Nanobody substitutions against a Lichenibacterium DUF6894 protein

The target was a DUF6894 domain-containing protein from Lichenibacterium, possibly represented here by a single domain.

Target sequence: MPRYYFDIYDNENLFQDDYGIELESLYAARDQAIALLPDVARDVLPDGDHHTFKAVVKCRERRVRYVVSLTLDGAWVEPPTYAEGEPAPP

Its site combined helical residues (D31, Q32, I34, A35, L36, D39, V40, R42, D43, V44) with strand residues (F6, I8, F15) and loop residues (D17, Y19, I21), mixing hydrophobic surface with mostly acidic charges. The binder was a 123-residue nanobody, numbered sequentially along its chain.

Starting nanobody: QVKLEESGGGSVQAGGSLRLSCAASGHIFEIKTMGWFRQVPGKEREGVARILTLIRKTWYADSVRDRFTISQDNAKNTVYLQMNSLKLEDTAIYYCTLRVTSDPNIYRTEDVWGQGTQVTVSS

Here is the predicted structure of the unmutated complex.
């Protein structure tokens, strides 16, 4: 079976997969990369309103075959007030 | 349908070591994550360590970083927690937890929890 490697970016922080795993196809590797990102996010979030996780699928020759990102972008629609728990100004 | 066999708990003096094990069996297609939470009675459970089985990526709570090491066997159905330099504050019930799937065509996962293993650290 083909071997695939899954490098993970937590914002700018790279976790390089030096081990790899044999999977039946590139489509299986794509599905694994997509499924992997929620588990990575579970270890990190919540951590502010903005965060991007990226998985990079490489083949045995270490060429990039697939990239997927999971992005959190939160925003206040209306900024909260002091009465709603905003920290008091210094 | 998923069964967890936990072992390795007990009592130890501060500065000592223990090794926890958790083995999964039953109707499992894939284990996605393995790890431990701990709970001191009267407090909320806190995460201790996790491993993402596919790529062997580890995570540790700050309170145990550099003292605890999580690892998995080659079959990826058993997880180990090596606990070194144990402190009084490490006294808790340790729960093995796994996220698993039972069907290759379904991406839903479920959490499985062990019964818990007492770890007691004394001075």
């Amino acid at each position: 079976m083909p071997r695939y490697y899954f490098d993970i970016y937590d914002n700018e922080n790279l976790f390089q997969d030096d081990y790899g795993i044999e999977l039946e196809s590139l489509y299986a590797a794509r599905d694994q990369a997509i499924a992997l990102l929620p588990d990575v996010a579970r270890d990190v979030l919540p951590d502010g309103d903005h965060h991007t996780f990226k998985a990079v699928v490489k083949c045995r020759e270490r060429r990039v075959r697939y990239v997927v990102s999971l992005t959190l972008d939160g925003a206040w629609v209306e900024p909260p007030t002091y009465a709603e728990g905003e920290p008091a100004p210094p | 349908q998923v069964k967890l066999e936990e072992s390795g708990g007990g009592s130890v003096q501060a500065g000592g070591s223990l090794r926890l094990s958790c083995a999964a069996s039953g109707h499992i297609f894939e284990i996605k994550t393995m790890g431990w939470f701990r709970q001191v009675p009267g407090k909320e459970r806190e995460g201790v360590a996790r491993i993402l089985t596919l790529i062997r990526k580890t995570w540790y709570a700050d309170s145990v970083r550099d003292r605890f090491t999580i690892s998995q066997d080659n079959a990826k159905n058993t997880v180990y927690l090596q606990m070194n330099s144990l402190k009084l504050e490490d006294t808790a019930i340790y729960y093995c937890t796994l996220r698993v799937t039972s069907d290759p065509n379904i991406y839903r996962t479920e959490d499985v929890w062990g019964q818990g293993t007492q770890v007691t650290v004394s001075s």

All structures and outcomes here were computational predictions, and none came from an assay. Each step was made on, and compared with, the best design so far, called the parent sequence. Substitutions always refer to the nanobody.

Step 1. With K57M, in CDR2, the modelled interface deteriorated. Lysine had rested against target F15, and the uncharged methionine also reached I8 and V40. However, binder E30 and K32 lost their hydrogen bonds to target Q32, and binder L54 left target F6. These losses may have outweighed the local gain, and the parent sequence stayed.

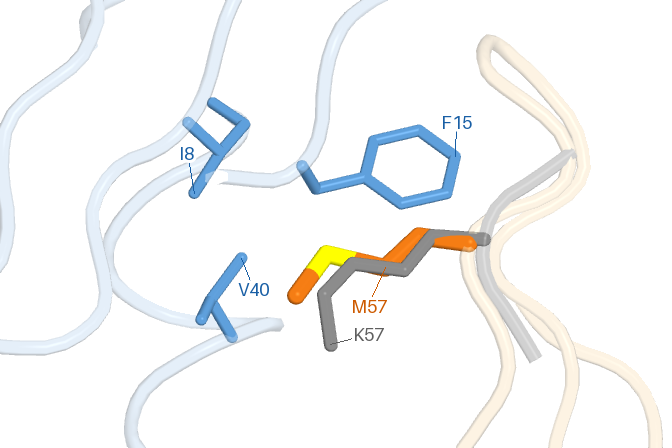
K57M beside target I8, F15 and V40, with the old side chain in gray, the new one in orange and target residues in blue. Only one of the repeated predictions is pictured each time, with dashes for its possible hydrogen bonds; some don't hold up in repeat predictions, and the text doesn't count them.

Step 2. E30H+K57V made the modelled interface deteriorate sharply. In CDR1, E30 had hydrogen-bonded to target Q32, while K57 had lain on target F15. The variant could not be placed reliably, so the effects of removing the carboxylate and shortening residue 57 could not be separated. Both were discarded.

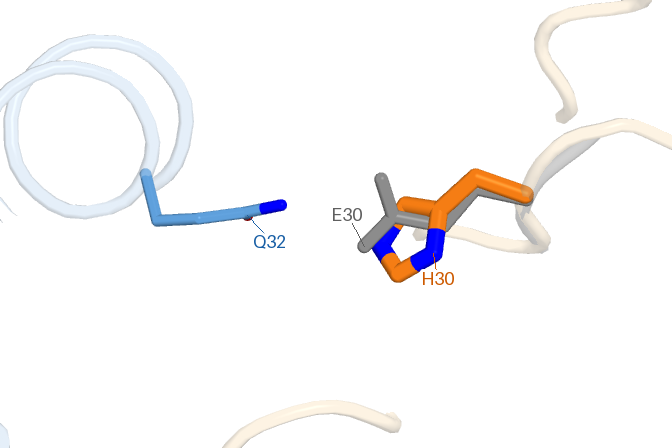
E30H near target Q32, with the variant laid onto the earlier design's pose.

Step 3. I55L, in CDR2, brought a large deterioration of the modelled interface. Isoleucine had fitted against target F6, F15, D17 and L36, whereas the rejected leucine variant had no dependable binding arrangement. The two side chains are isomers, which suggested that shape, including isoleucine's branch near the backbone, mattered beyond hydrophobicity.

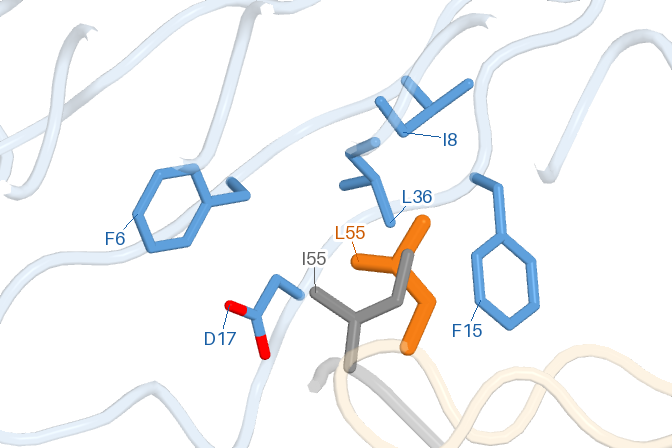
I55L with target F6, I8, F15, D17 and L36.

Step 4. Under E30Y+L52M+I55P, the modelled interface deteriorated severely. The changes replaced a hydrogen-bond partner of target Q32, the CDR2 leucine lying on target D39 and V40, and the isoleucine at the aromatic patch. Proline could also have strained the loop, but the docking was too uncertain to single out a cause. None was kept.

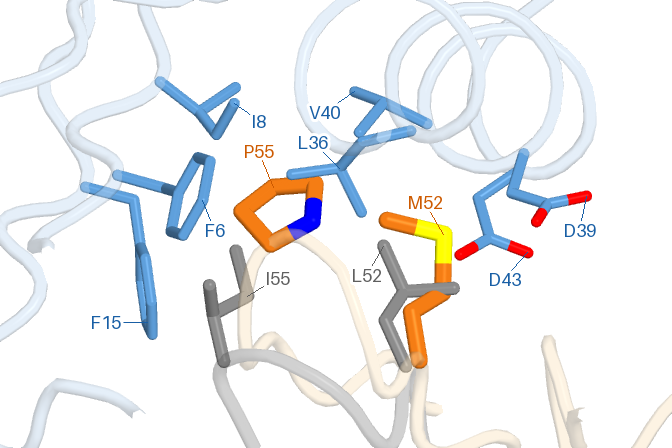
I55P and L52M among target F6, I8, F15, L36, D39, V40 and D43, with the variant laid onto the earlier design's pose.

Step 5. The modelled interface with L54T deteriorated greatly. This CDR2 leucine had nestled against target F6, I21 and Q32, and with threonine no trustworthy complex emerged. A shorter, polar side chain probably covered this largely nonpolar spot poorly, and leucine remained.

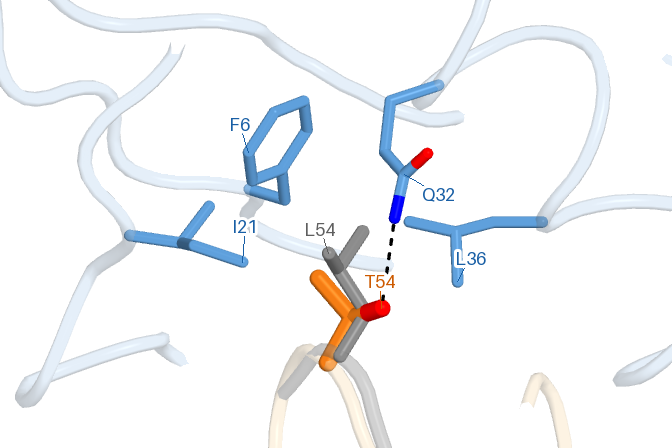
L54T next to target F6, I21, Q32 and L36.

Step 6. L52T caused a steep deterioration in the modelled interface. Leucine had covered target D39 and V40, but the threonine variant's position on the target was unresolved. Threonine may have been too short to reach across the helix surface. The parent sequence was unchanged.

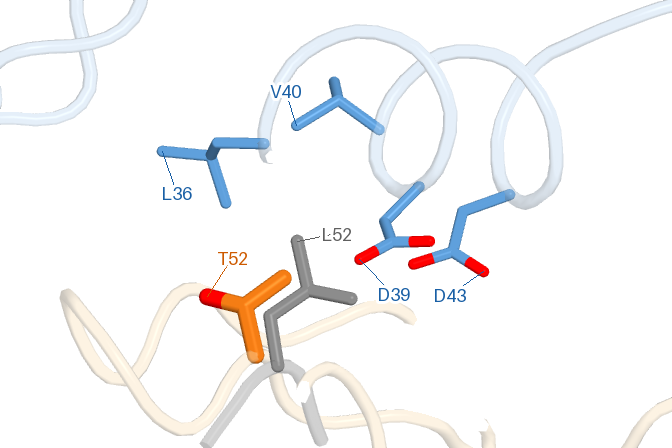
L52T facing target L36, D39, V40 and D43.

Step 7. K32R+P104G improved the modelled interface. In CDR1, arginine preserved lysine's hydrogen bond to target Q32. Residue 104, in CDR3, made no lasting contact as either proline or glycine, but nearby Y107 gained packing against target I34. A more flexible loop may have let the tyrosine settle, although neither substitution was tested alone. The pair entered the parent sequence.

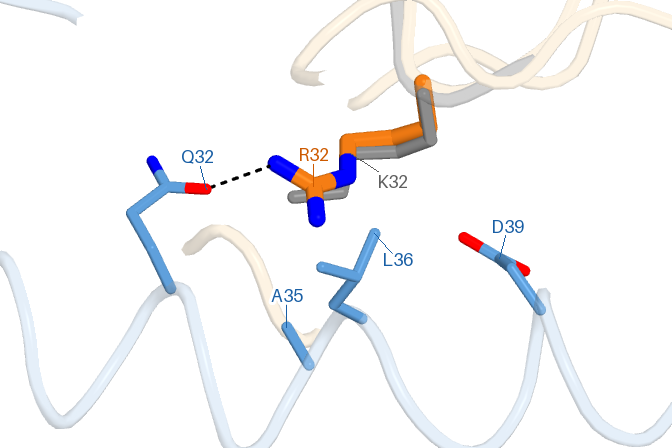
K32R alongside target Q32, A35, L36 and D39.

Step 8. After R56W+I106H+Y107N, the modelled interface deteriorated. Tryptophan in CDR2 lay against target Y19, as arginine had. In CDR3, I106 had touched target D31, Q32 and A35, but histidine held only A35. Y107 had packed against target D31, I34 and A35 and hydrogen-bonded to D31, while asparagine made no persistent contact. Reduced coverage of the helix was the likeliest cause, and the set was dropped.

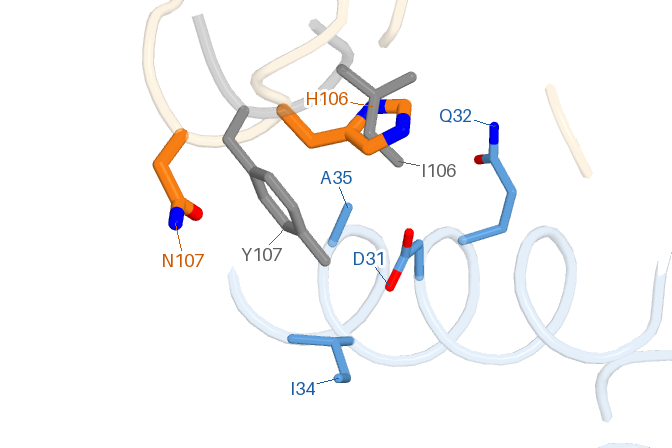
I106H and Y107N opposite target D31, Q32, I34 and A35.

Step 9. L54A+Y107K led the modelled interface to deteriorate. Alanine only grazed target I21 and Q32, where leucine had packed against these as well as F6 and L36. Lysine kept none of the tyrosine's contacts. Binder R32 traded its hydrogen bond to target Q32 for one to the A35 backbone, and binder I106 left target D31. Binder W59 gained a hydrogen bond to the target's D43 backbone, and binder D111 a salt bridge with target R42. These polar links apparently could not replace the lost packing, and the parent sequence stood.

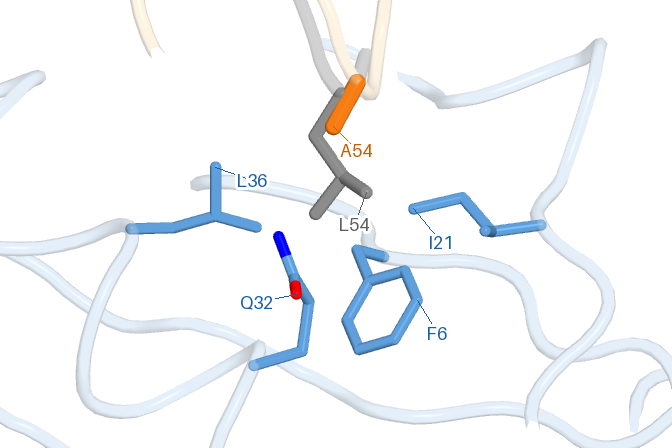
L54A with target F6, I21, Q32 and L36.

Step 10. With L52Y+K57M+Y107F, the modelled interface improved. Y52 extended leucine's coverage of target D39 and V40 to L36 and D43, and hydrogen-bonded to D43. M57 added target I8 to its F15 contact. F107 kept the ring's packing on target D31, I34 and A35 without the hydrogen bond. Binder R50 gained packing on target D43, while I55 lost target L36. Tyrosine's reach and hydroxyl plausibly suited the mixed surface at 52, but credit belonged to the set, especially since K57M alone had fared worse in step 1. All three were carried forward.

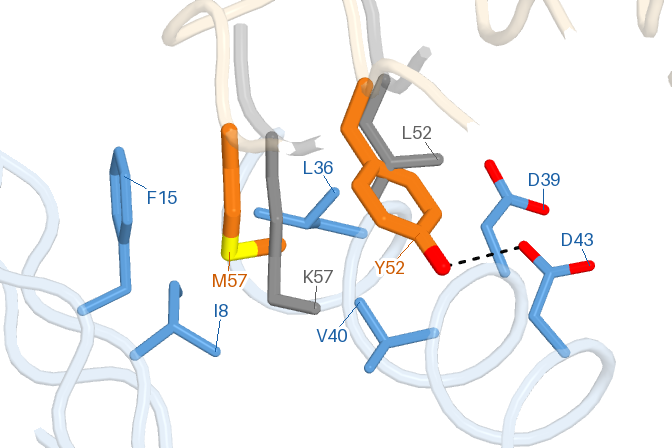
L52Y and K57M against target I8, F15, L36, D39, V40 and D43.

Step 11. R32L+M57Y+W59N produced a major deterioration of the modelled interface. Leucine could not supply arginine's hydrogen bond to target Q32. A rigid ring replaced the flexible methionine at target I8 and F15, and asparagine replaced a CDR2 tryptophan that had only brushed target D43 and V44. With no credible docked structure, the cause remained open, and the variant was set aside.

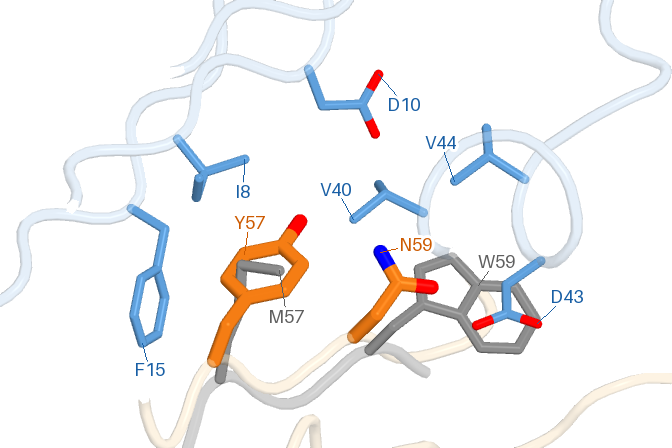
M57Y and W59N near target I8, D10, F15, V40, D43 and V44.

Step 12. The modelled interface for T33I+L54I+R99K deteriorated. In CDR1, I33 touched target D39 as threonine had, but I54 merely skimmed target I21 and Q32, where leucine had packed. In CDR3, K99 still touched target D39 but lacked arginine's salt bridge to it, though it also escaped the like charge of target R42. Binder Y52 lost packing on target D43, and I55 exchanged target D17 for L36. Looser packing and the missing salt bridge could both have contributed. Nothing was retained.

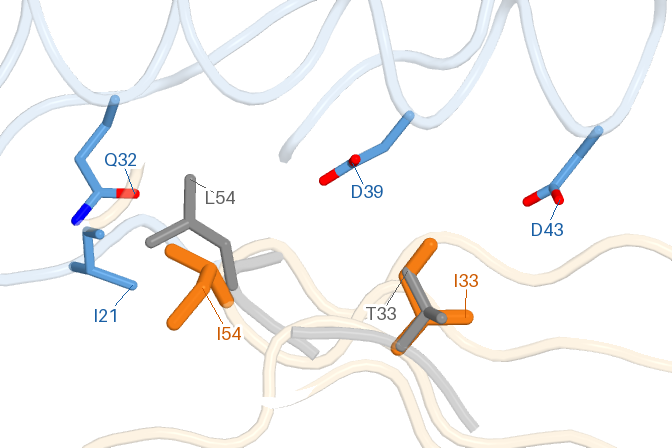
L54I and T33I with target I21, Q32, D39 and D43.

Step 13. On introducing Y52G+L54Y+I55Y, the modelled interface deteriorated heavily. Glycine removed the ring spanning target L36, D39, V40 and D43. The new tyrosines added bulk where L54 had met target I21 and Q32, and I55 had met target F6, I8, F15 and D17. A gap beside a crowded patch was conceivable, but the rejected variant gave no reliable structure to confirm it.

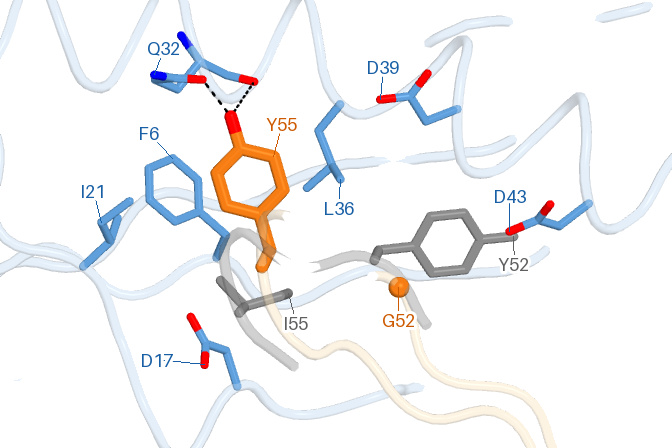
I55Y and Y52G amid target F6, D17, I21, Q32, L36, D39 and D43.

Step 14. L54A+F107V resulted in a large deterioration of the modelled interface. Alanine again made only glancing contact with target I21 and Q32, and valine kept target A35 but lost D31 and I34. Binder T33 left target D39, and I55 swapped target D17 for L36. Binder R99 gained a hydrogen bond to the target's D39 backbone and a salt bridge with D43. As in step 9, new polar contacts did not appear to offset lost packing at 54 and 107, so the parent sequence was kept.

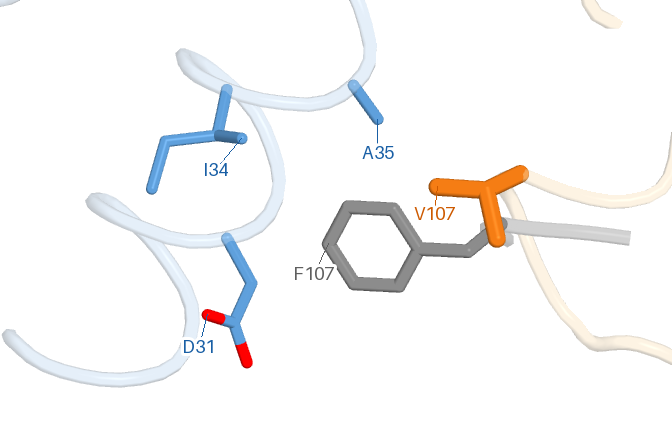
F107V beside target D31, I34 and A35.

Step 15. With Y52T+I55L+F107L, the modelled interface deteriorated drastically. The set removed the rings lying on target L36, D39, V40 and D43 and on D31, I34 and A35, and reshaped the side chain at target F6, I8, F15 and D17. No convincing complex was predicted. Threonine at 52 and leucine at 55 had each been very damaging alone, so little could be inferred about F107L. All were discarded.

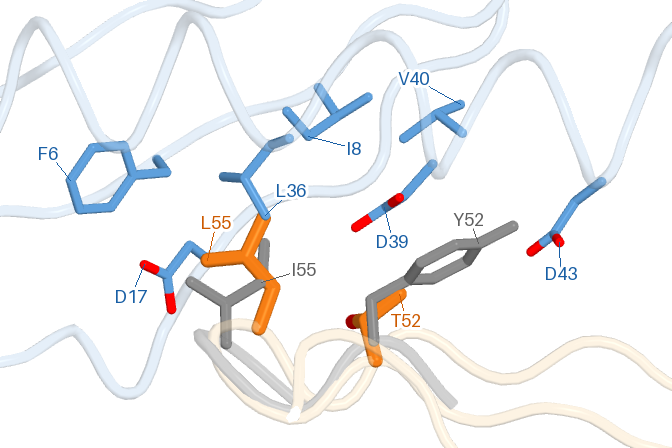
I55L and Y52T with target F6, I8, D17, L36, D39, V40 and D43.

Step 16. F29Y, in CDR1, improved the modelled interface. Neither ring made sustained contact with the target. Binder R99 gained a hydrogen bond to the target's D39 backbone and a salt bridge with D43, while binder T33 and Y52 lost packing on D39 and D43, respectively. The effect was presumably indirect, and the contacts did not fully explain it, since the same R99 gains had accompanied the deterioration in step 14. The substitution was kept.

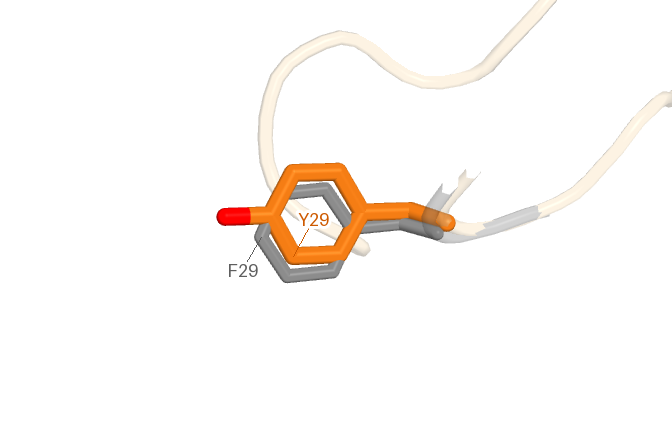
F29Y, with no target residue close enough to be drawn.

The best design overall carried F29Y+K32R+L52Y+K57M+P104G+Y107F. Its modelled interface was greatly improved over the start and was predicted with confidence.

Final nanobody: QVKLEESGGGSVQAGGSLRLSCAASGHIYEIRTMGWFRQVPGKEREGVARIYTLIRMTWYADSVRDRFTISQDNAKNTVYLQMNSLKLEDTAIYYCTLRVTSDGNIFRTEDVWGQGTQVTVSS

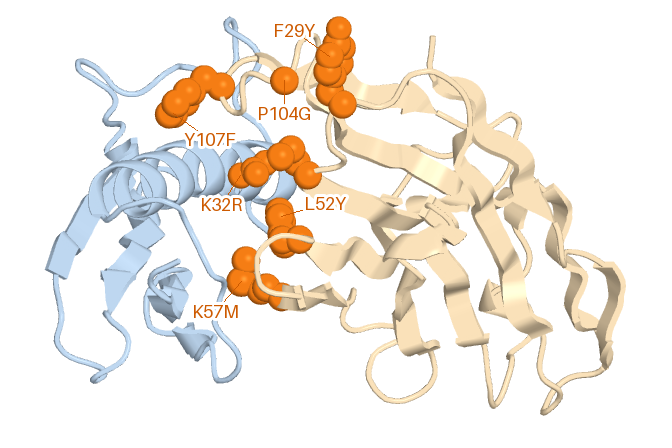
The final complex, with the target in pale blue, the binder in pale orange and side chains that differ from the start as orange spheres.

Against this target, the predictions favored closely fitted hydrophobic side chains in CDR2: leucine at 54 against target I21 and Q32, and isoleucine at 55 against target F6, I8, F15 and D17. Tyrosine at 52, spanning the helix and hydrogen-bonding to target D43, and methionine at 57, on target I8 and F15, were favored as part of a combination. In CDR3, the preferred designs covered the helix around target D31 and A35 with isoleucine at 106 and an aromatic ring at 107, whose hydroxyl appeared dispensable.

Polar partners completed the predicted interface: binder R32 for target Q32, R50 and R99 for the acidic D39 and D43 patch, and D111 for target R42. The predictions disfavored small side chains at 52 and 54, even an isomeric swap at 55, and, in the combinations tried, loss of the ring at 107. Trading close packing for extra hydrogen bonds or salt bridges gave poorer modelled interfaces.